# A nanobody against acyl carrier protein, edit by edit

We start with a nanobody that lays its three CDR loops and part of its framework against a largely helical face of acyl carrier protein from Bacteroidota.

The target: METTEIKEKISEALVSVLGHSNFETNDELTAQDVDGWDSLSHMMIITKIEEQFDIKFKLRDLNKLKNLGSLVSVIQGKI

The starting nanobody: QVQLVESGGGLVQAGGSLRLSCAASGSISGLDTTGWYRQAPGKERELVAAIRLKGDVTYYADSVKGRFTISRDNAKNTVYLQMNSLKPEDTAVYYCAAIWGPFIAWYWGQGTQVTVSS

Co-folded model of the target and the binder:
């Protein structure tokens, strides 16, 4: 699966949980850049991504995440 | 380091109630959100309920709304899940999870078994 497609699916998860699309899908995107992306919605976003890609994050995976780029990288390693 | 200890699980008849506890200890400064996940045999893990420890903002999965209540006691560093009107489909291992913020840190407890008999 290409990086662009992975980012599109992540964007769908963000919109689904946060209710808006006011963000750009660059590798440096962090939660601070996106309205409503807090610790609570982060739990919901991760769950939605697991459903979309049919994957399960381990604790080690979750603690590696720093931004959109690292999220893409971890997903690629699991699909 | 951080330790999360779940308790309160057990066997209960359908329609019954249980209260789960998640006690946090160690380096817990800055802990922002605690949530409960569950995983039934042969099913994927799901987020059941979560509470932001400042401001008491809560989330509930649709499958538990109106039956489960999440709350906190900051003096004891403990988050509770009150589970009422339990159904056999609520049978699962329940895990508490704690995070300090998006992309910061996650911790999980060992889990506590909840079994609801018909």
């Amino acid at each position: 699966m290409e990086t662009t497609e992975i980012k599109e699916k992540i964007s769908e998860a963000l919109v689904s949980v946060l209710g808006h699309s006011n963000f750009e899908t660059n590798d440096e995107l962090t939660a601070q850049d996106v309205d409503g992306w807090d610790s609570l919605s982060h739990m919901m976003i991760i769950t939605k991504i697991e459903e979309q890609f049919d994957i399960k994050f381990k604790l080690r995976d979750l603690n590696k995440l720093k931004n959109l780029g690292s999220l893409v990288s971890v997903i690629q390693g699991k699909i | 380091q951080v330790q999360l200890v779940e308790s309160g699980g057990g066997l209960v008849q359908a329609g019954g109630s249980l209260r789960l506890s998640c006690a946090a200890s160690g380096s817990i400064s800055g802990l922002d959100t605690t949530g409960w996940y569950r995983q039934a045999p042969g099913k994927e893990r799901e987020l059941v309920a979560a509470i932001r420890l400042k401001g008491d903002v809560t989330y509930y999965a649709d499958s538990v709304k109106g039956r489960f209540t999440i709350s906190r006691d900051n003096a004891k560093n403990t988050v509770y899940l009150q589970m009422n009107s339990l159904k056999p489909e609520d049978t699962a291992v329940y895990y508490c999870a704690a995070i300090w913020g998006p992309f910061i840190a996650w911790y999980w407890g060992q889990g506590t078994q909840v079994t609801v008999s018909s």

The structures, and whether an edit helps, hurts or leaves binding alone, are computational predictions, not measurements. Numbering runs sequentially along each chain, without an antibody scheme.

At the center, the nanobody's T33 and I99 meet target S39 and M43, while its W106 lies against target H42, M43 and L62. On either side, its R45 and R52 form salt bridges with target E50 and D38, respectively. Every edit is to the nanobody.

## P102R and F103Y

We begin in CDR3, where P102 and F103 both rest on target A31, W37 and H42. The variant ranks about level, so the baseline stays. Arginine only grazes the target, while tyrosine covers less ground but hydrogen-bonds to the backbone of target W37, perhaps offsetting the lost packing.

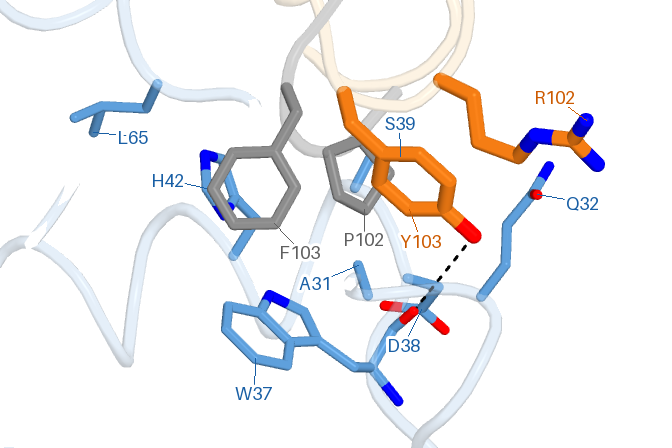
P102R and F103Y near target A31, W37, D38 and H42, with old side chains gray, new ones orange and target residues blue. These views use one predicted model apiece and draw its polar contacts as dashes; the description keeps to bonds found in a majority of the models.

## V57A and I104L

V57, in CDR2, leans on target L40, and I104, in CDR3, brushes target N63. These edits are predicted to boost binding, and we keep both. Neither new residue touches much, but the nanobody's T33 and R45 gain hydrogen bonds, and its E44 no longer sits near the like-charged target D54. The benefit may come from resettling the interface.

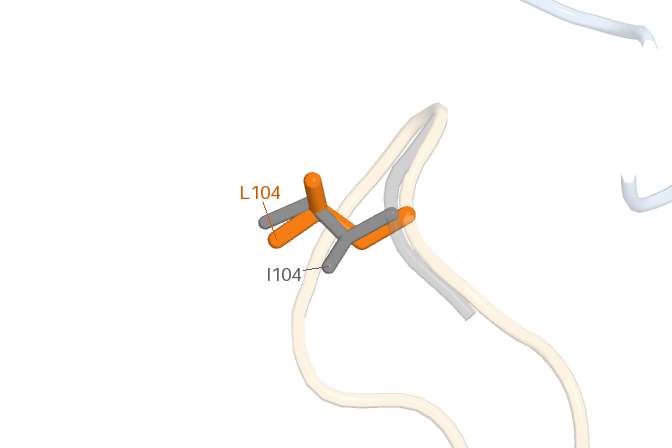
I104L, with no target residue close enough to draw.

## T33S and F103S

T33, in CDR1, hydrogen-bonds to target S39 and the L40 backbone; F103 spreads across a patch around target W37. The variant ranks higher and becomes the baseline. S33 keeps both bonds, S103 has no stable contact, and W106 gains a hydrogen bond to target H42. Shedding bulk may let the center fit better.

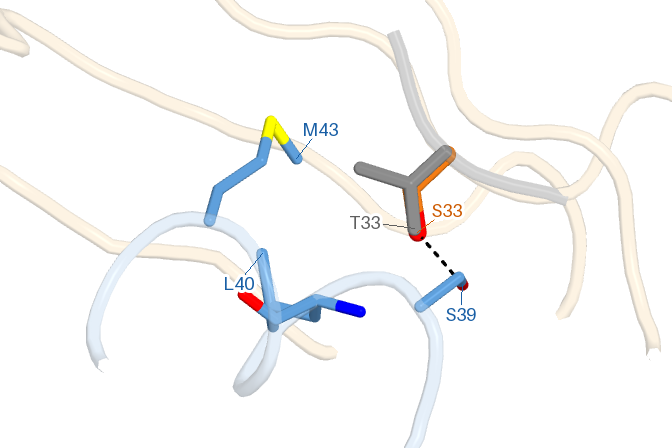
T33S beside target S39, L40 and M43.

## S33G and I99V

S33 holds those two bonds, and I99, in CDR3, sits against target S39 and M43. The calculation disfavors this pair. Valine keeps both partners, but glycine loses the bonds, suggesting that the serine hydroxyl matters, although either edit could contribute.

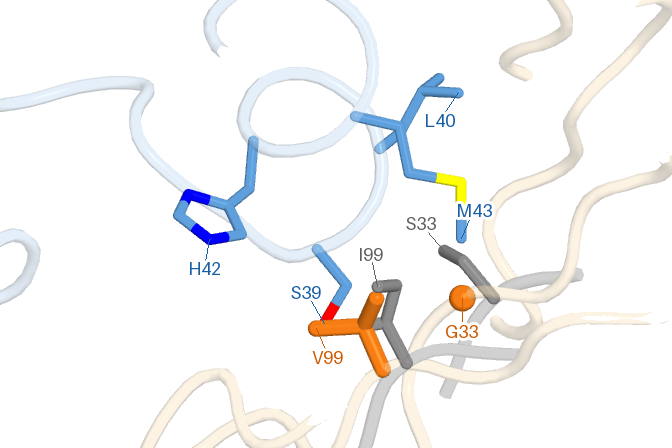
S33G and I99V among target S39, L40, H42 and M43.

## D32I and T58V

D32, in CDR1, hydrogen-bonds to target S39, while T58, in CDR2, hardly reaches target L40. This variant ranks far lower. Isoleucine touches target S39 without bonding, and S33 loses its bond to the target backbone. A branched hydrophobe probably suits this polar spot poorly, though V58, still marginal, may share the blame.

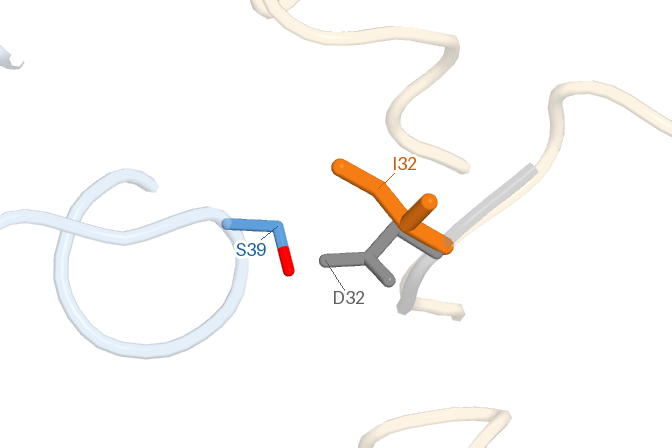
D32I next to target S39.

## S33L and I99A

Now we enlarge S33 and shrink I99, both neighbors of target S39. We get a much weaker predicted binder, which cannot be placed reliably on the target. Leucine may crowd the site while alanine leaves a gap, but we have no contacts to check.

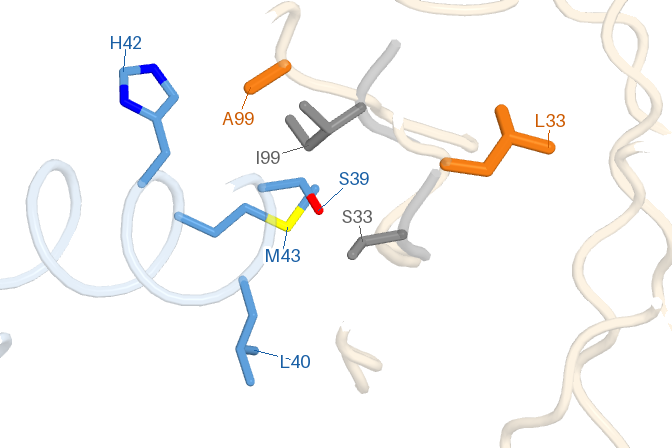
S33L and I99A with target S39, L40, H42 and M43.

## D32G and R52S

D32 bonds to target S39, and R52, in CDR2, pairs with target D38 while touching L40. The edits are predicted to diminish binding. Glycine makes no lasting contact, and serine only skims target L40. The missing salt bridge is a plausible cause.

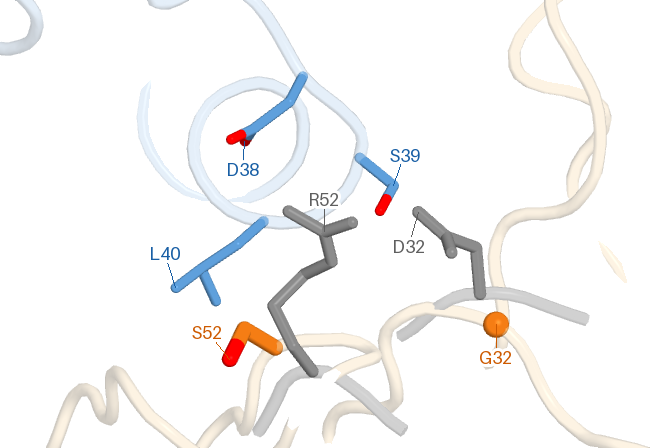
D32G and R52S near target D38, S39 and L40.

## L104K and W106K

In CDR3, L104 now rests on target S39 and H42, and W106 covers target H42, M43, I46 and L62. Two lysines here are strongly disfavored, and no dependable bound structure emerges. Flexible, charged chains probably substitute poorly for this hydrophobic packing.

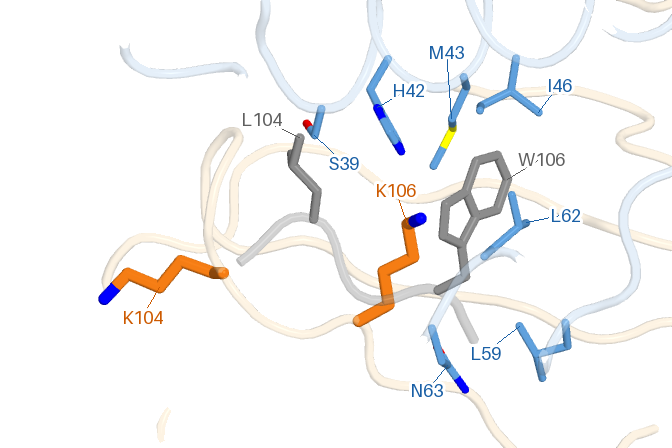
L104K and W106K with target S39, H42, M43, I46 and L62.

## D32G and A105D

We revisit D32, partner of target S39, alongside CDR3's A105, which just grazes target N63. This variant is expected to be a stronger binder, and both edits carry forward. D105 forms a salt bridge with target K66, while the backbones of G32 and S33 bond to target S39. Since D32G also appears in a lower-ranked variant, the new charge pair is the likelier explanation.

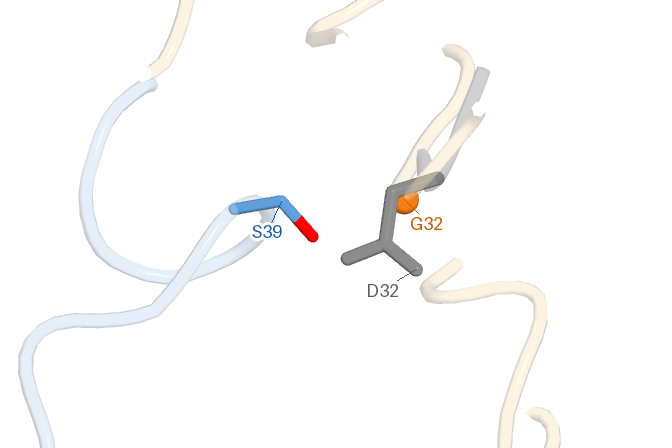
D32G beside target S39.

## I99V and W106Y

Both I99 and W106 touch target M43, and the tryptophan also hydrogen-bonds to target H42. The pair ranks lower. Valine retains its partners, but tyrosine gives up that bond and the reach to target I46. Two smaller side chains may leave the center underfilled.

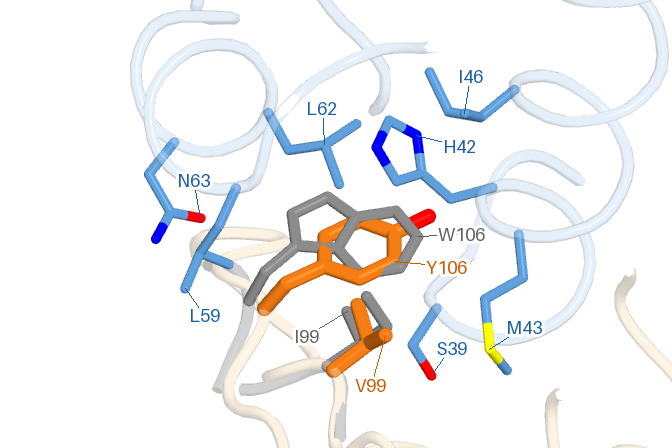
I99V and W106Y among target S39, H42, M43, I46 and L62.

## R52N and D105T

R52 and D105 pair with target D38 and K66, respectively. Neutral replacements are disfavored by the calculation. Asparagine still touches target L40 and threonine brushes target N63, but both salt bridges disappear, which points to the value of complementary charge.

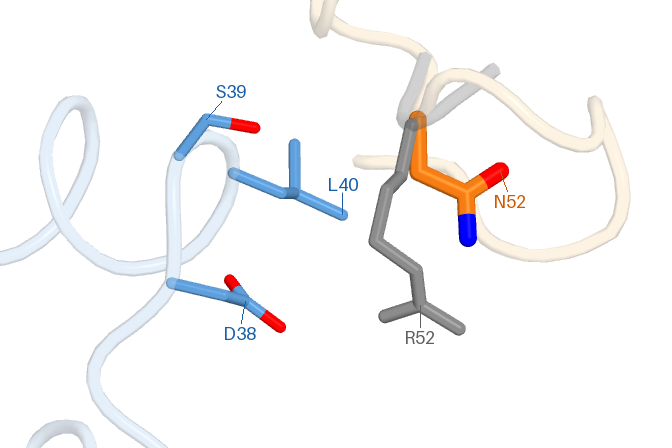
R52N near target D38, S39 and L40.

## D105Q and W106I

Here we edit D105, partner of target K66, and W106, which spans from target H42 to L62. Predicted binding drops sharply. Glutamine trades the salt bridge for a hydrogen bond to target N63, and isoleucine loses target H42, M43 and I46. It apparently cannot cover what a flat aromatic ring can.

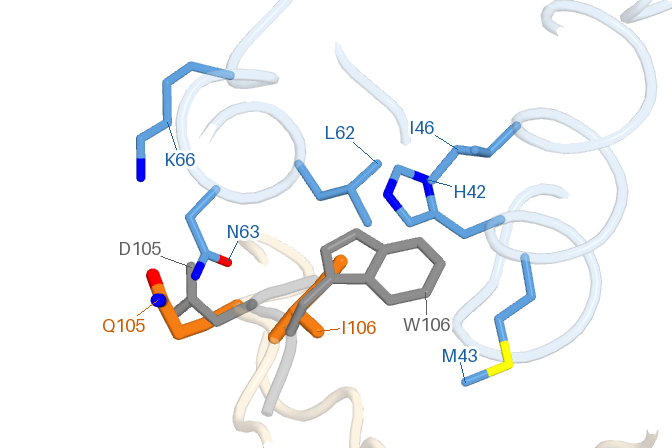
D105Q and W106I with target H42, M43, L62, N63 and K66.

## G35Y and L104N

G35, in CDR1, lies just within reach of target M43, while L104 contacts target S39 and H42. The variant ranks far below the baseline, with no trustworthy placement. Tyrosine may not fit, or asparagine may sacrifice leucine's packing; we cannot separate the two.

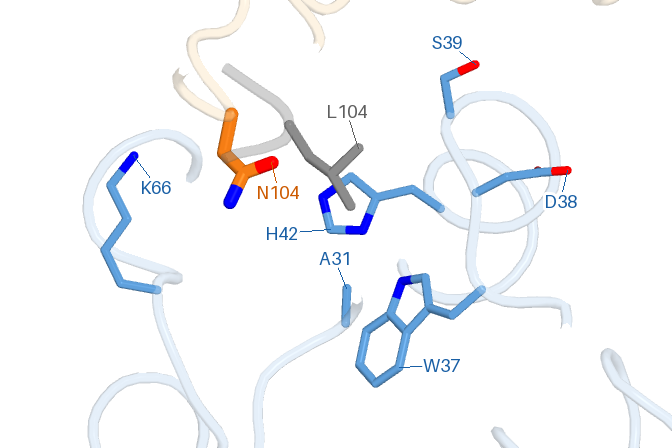
L104N, with the variant laid onto the baseline's pose, near target W37, D38, S39 and H42.

## P102R and W106Y

P102 now only skims target Q32, whereas W106 is deeply engaged around target H42. Predicted binding is essentially unchanged, and the baseline stands. Arginine stays peripheral, and tyrosine keeps target H42, M43 and L62. So tyrosine can be tolerated, which suggests that I99V, or the combination, explains the earlier drop with W106Y.

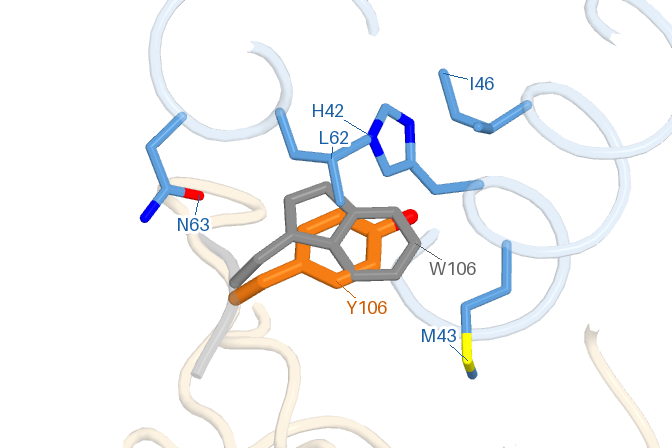
W106Y against target H42, M43, I46, L62 and N63.

## I99M and W106Y

I99 and W106 share target M43 between them. This pairing is predicted to diminish binding greatly. Methionine extends to target H42, tyrosine loses target M43, and framework R45 loses its salt bridge to target E50. The longer residue at 99 may push the interface out of register.

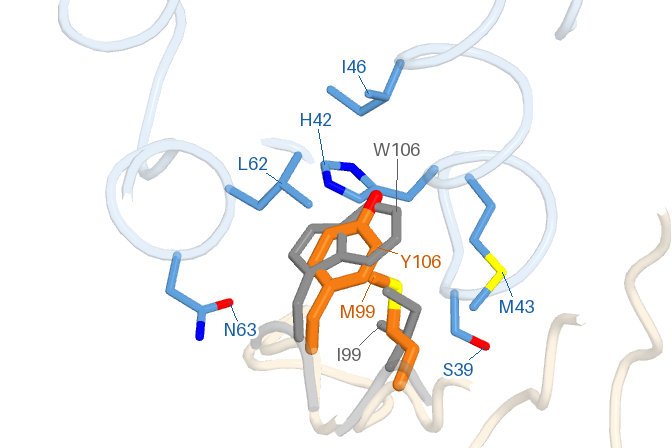
I99M and W106Y among target S39, H42, M43 and L62.

## G35P and R52T

G35 scarcely meets target M43, and R52 pairs with target D38. The calculation strongly disfavors the variant. Proline adds packing on target M43 and threonine keeps target L40, but the salt bridge goes. Proline may also strain the nanobody's strand, so added contact need not help.

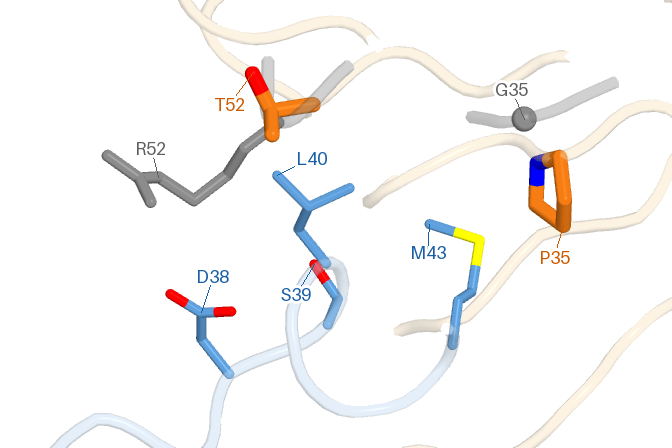
G35P and R52T near target D38, S39, L40 and M43.

## Y59F and S103H

Y59, in CDR2, rests on target M44, and S103, in CDR3, brushes target K66. We get a weaker expected binder. Phenylalanine keeps the same partner, histidine grazes target L65, and the nanobody's G32 loses its hydrogen bond. That bond also vanishes in the P102R and W106Y variant, which ranks about level, so the contacts don't explain this result.

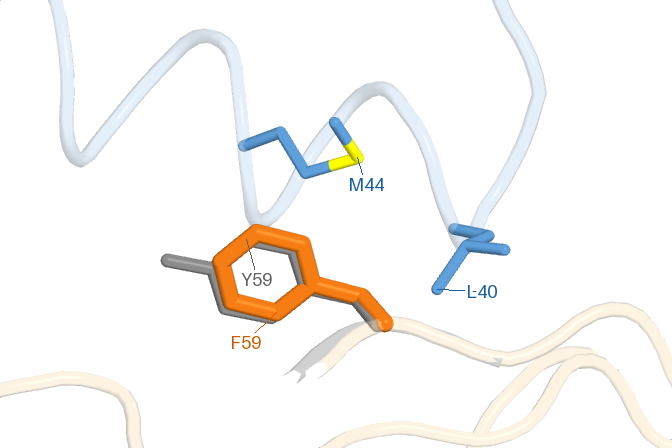
Y59F beside target L40 and M44.

## What this target wants

The best design carries D32G, T33S, V57A, F103S, I104L and A105D. It ranks far higher than the start, and its interface is modelled with confidence.

Its sequence: QVQLVESGGGLVQAGGSLRLSCAASGSISGLGSTGWYRQAPGKERELVAAIRLKGDATYYADSVKGRFTISRDNAKNTVYLQMNSLKPEDTAVYYCAAIWGPSLDWYWGQGTQVTVSS

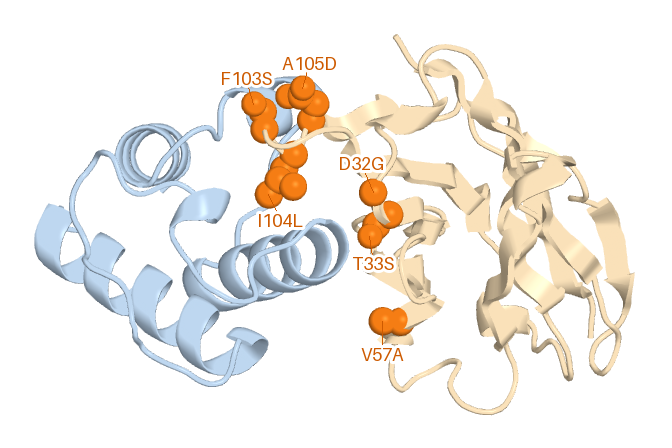
The whole final complex, with the target pale blue, the nanobody pale orange and side chains that differ from the start as orange spheres.

Because the edits come in pairs, preferences at single positions are inferences. The predictions favor a hydrophobic center, with the nanobody's I99 and L104 over target S39, H42 and M43, and a broad aromatic at 106 reaching target L62. Tryptophan makes the fullest contact there, and tyrosine is tolerated in one setting.

Next to target S39, they favor small residues that can hydrogen-bond: glycine at 32 through its backbone, and serine at 33 through its hydroxyl too. Around the center, they favor opposite charges, with R52 facing target D38 and D105 facing target K66; the unedited R45 likewise pairs with target E50.

Nanobody position 102 looks permissive, and 57 and 103 can be small. The predictions argue against bulk at 32, 33 or 35, proline at 35, resizing I99, polar or charged replacements for L104, losing the ring at 106, and neutralizing the salt bridges.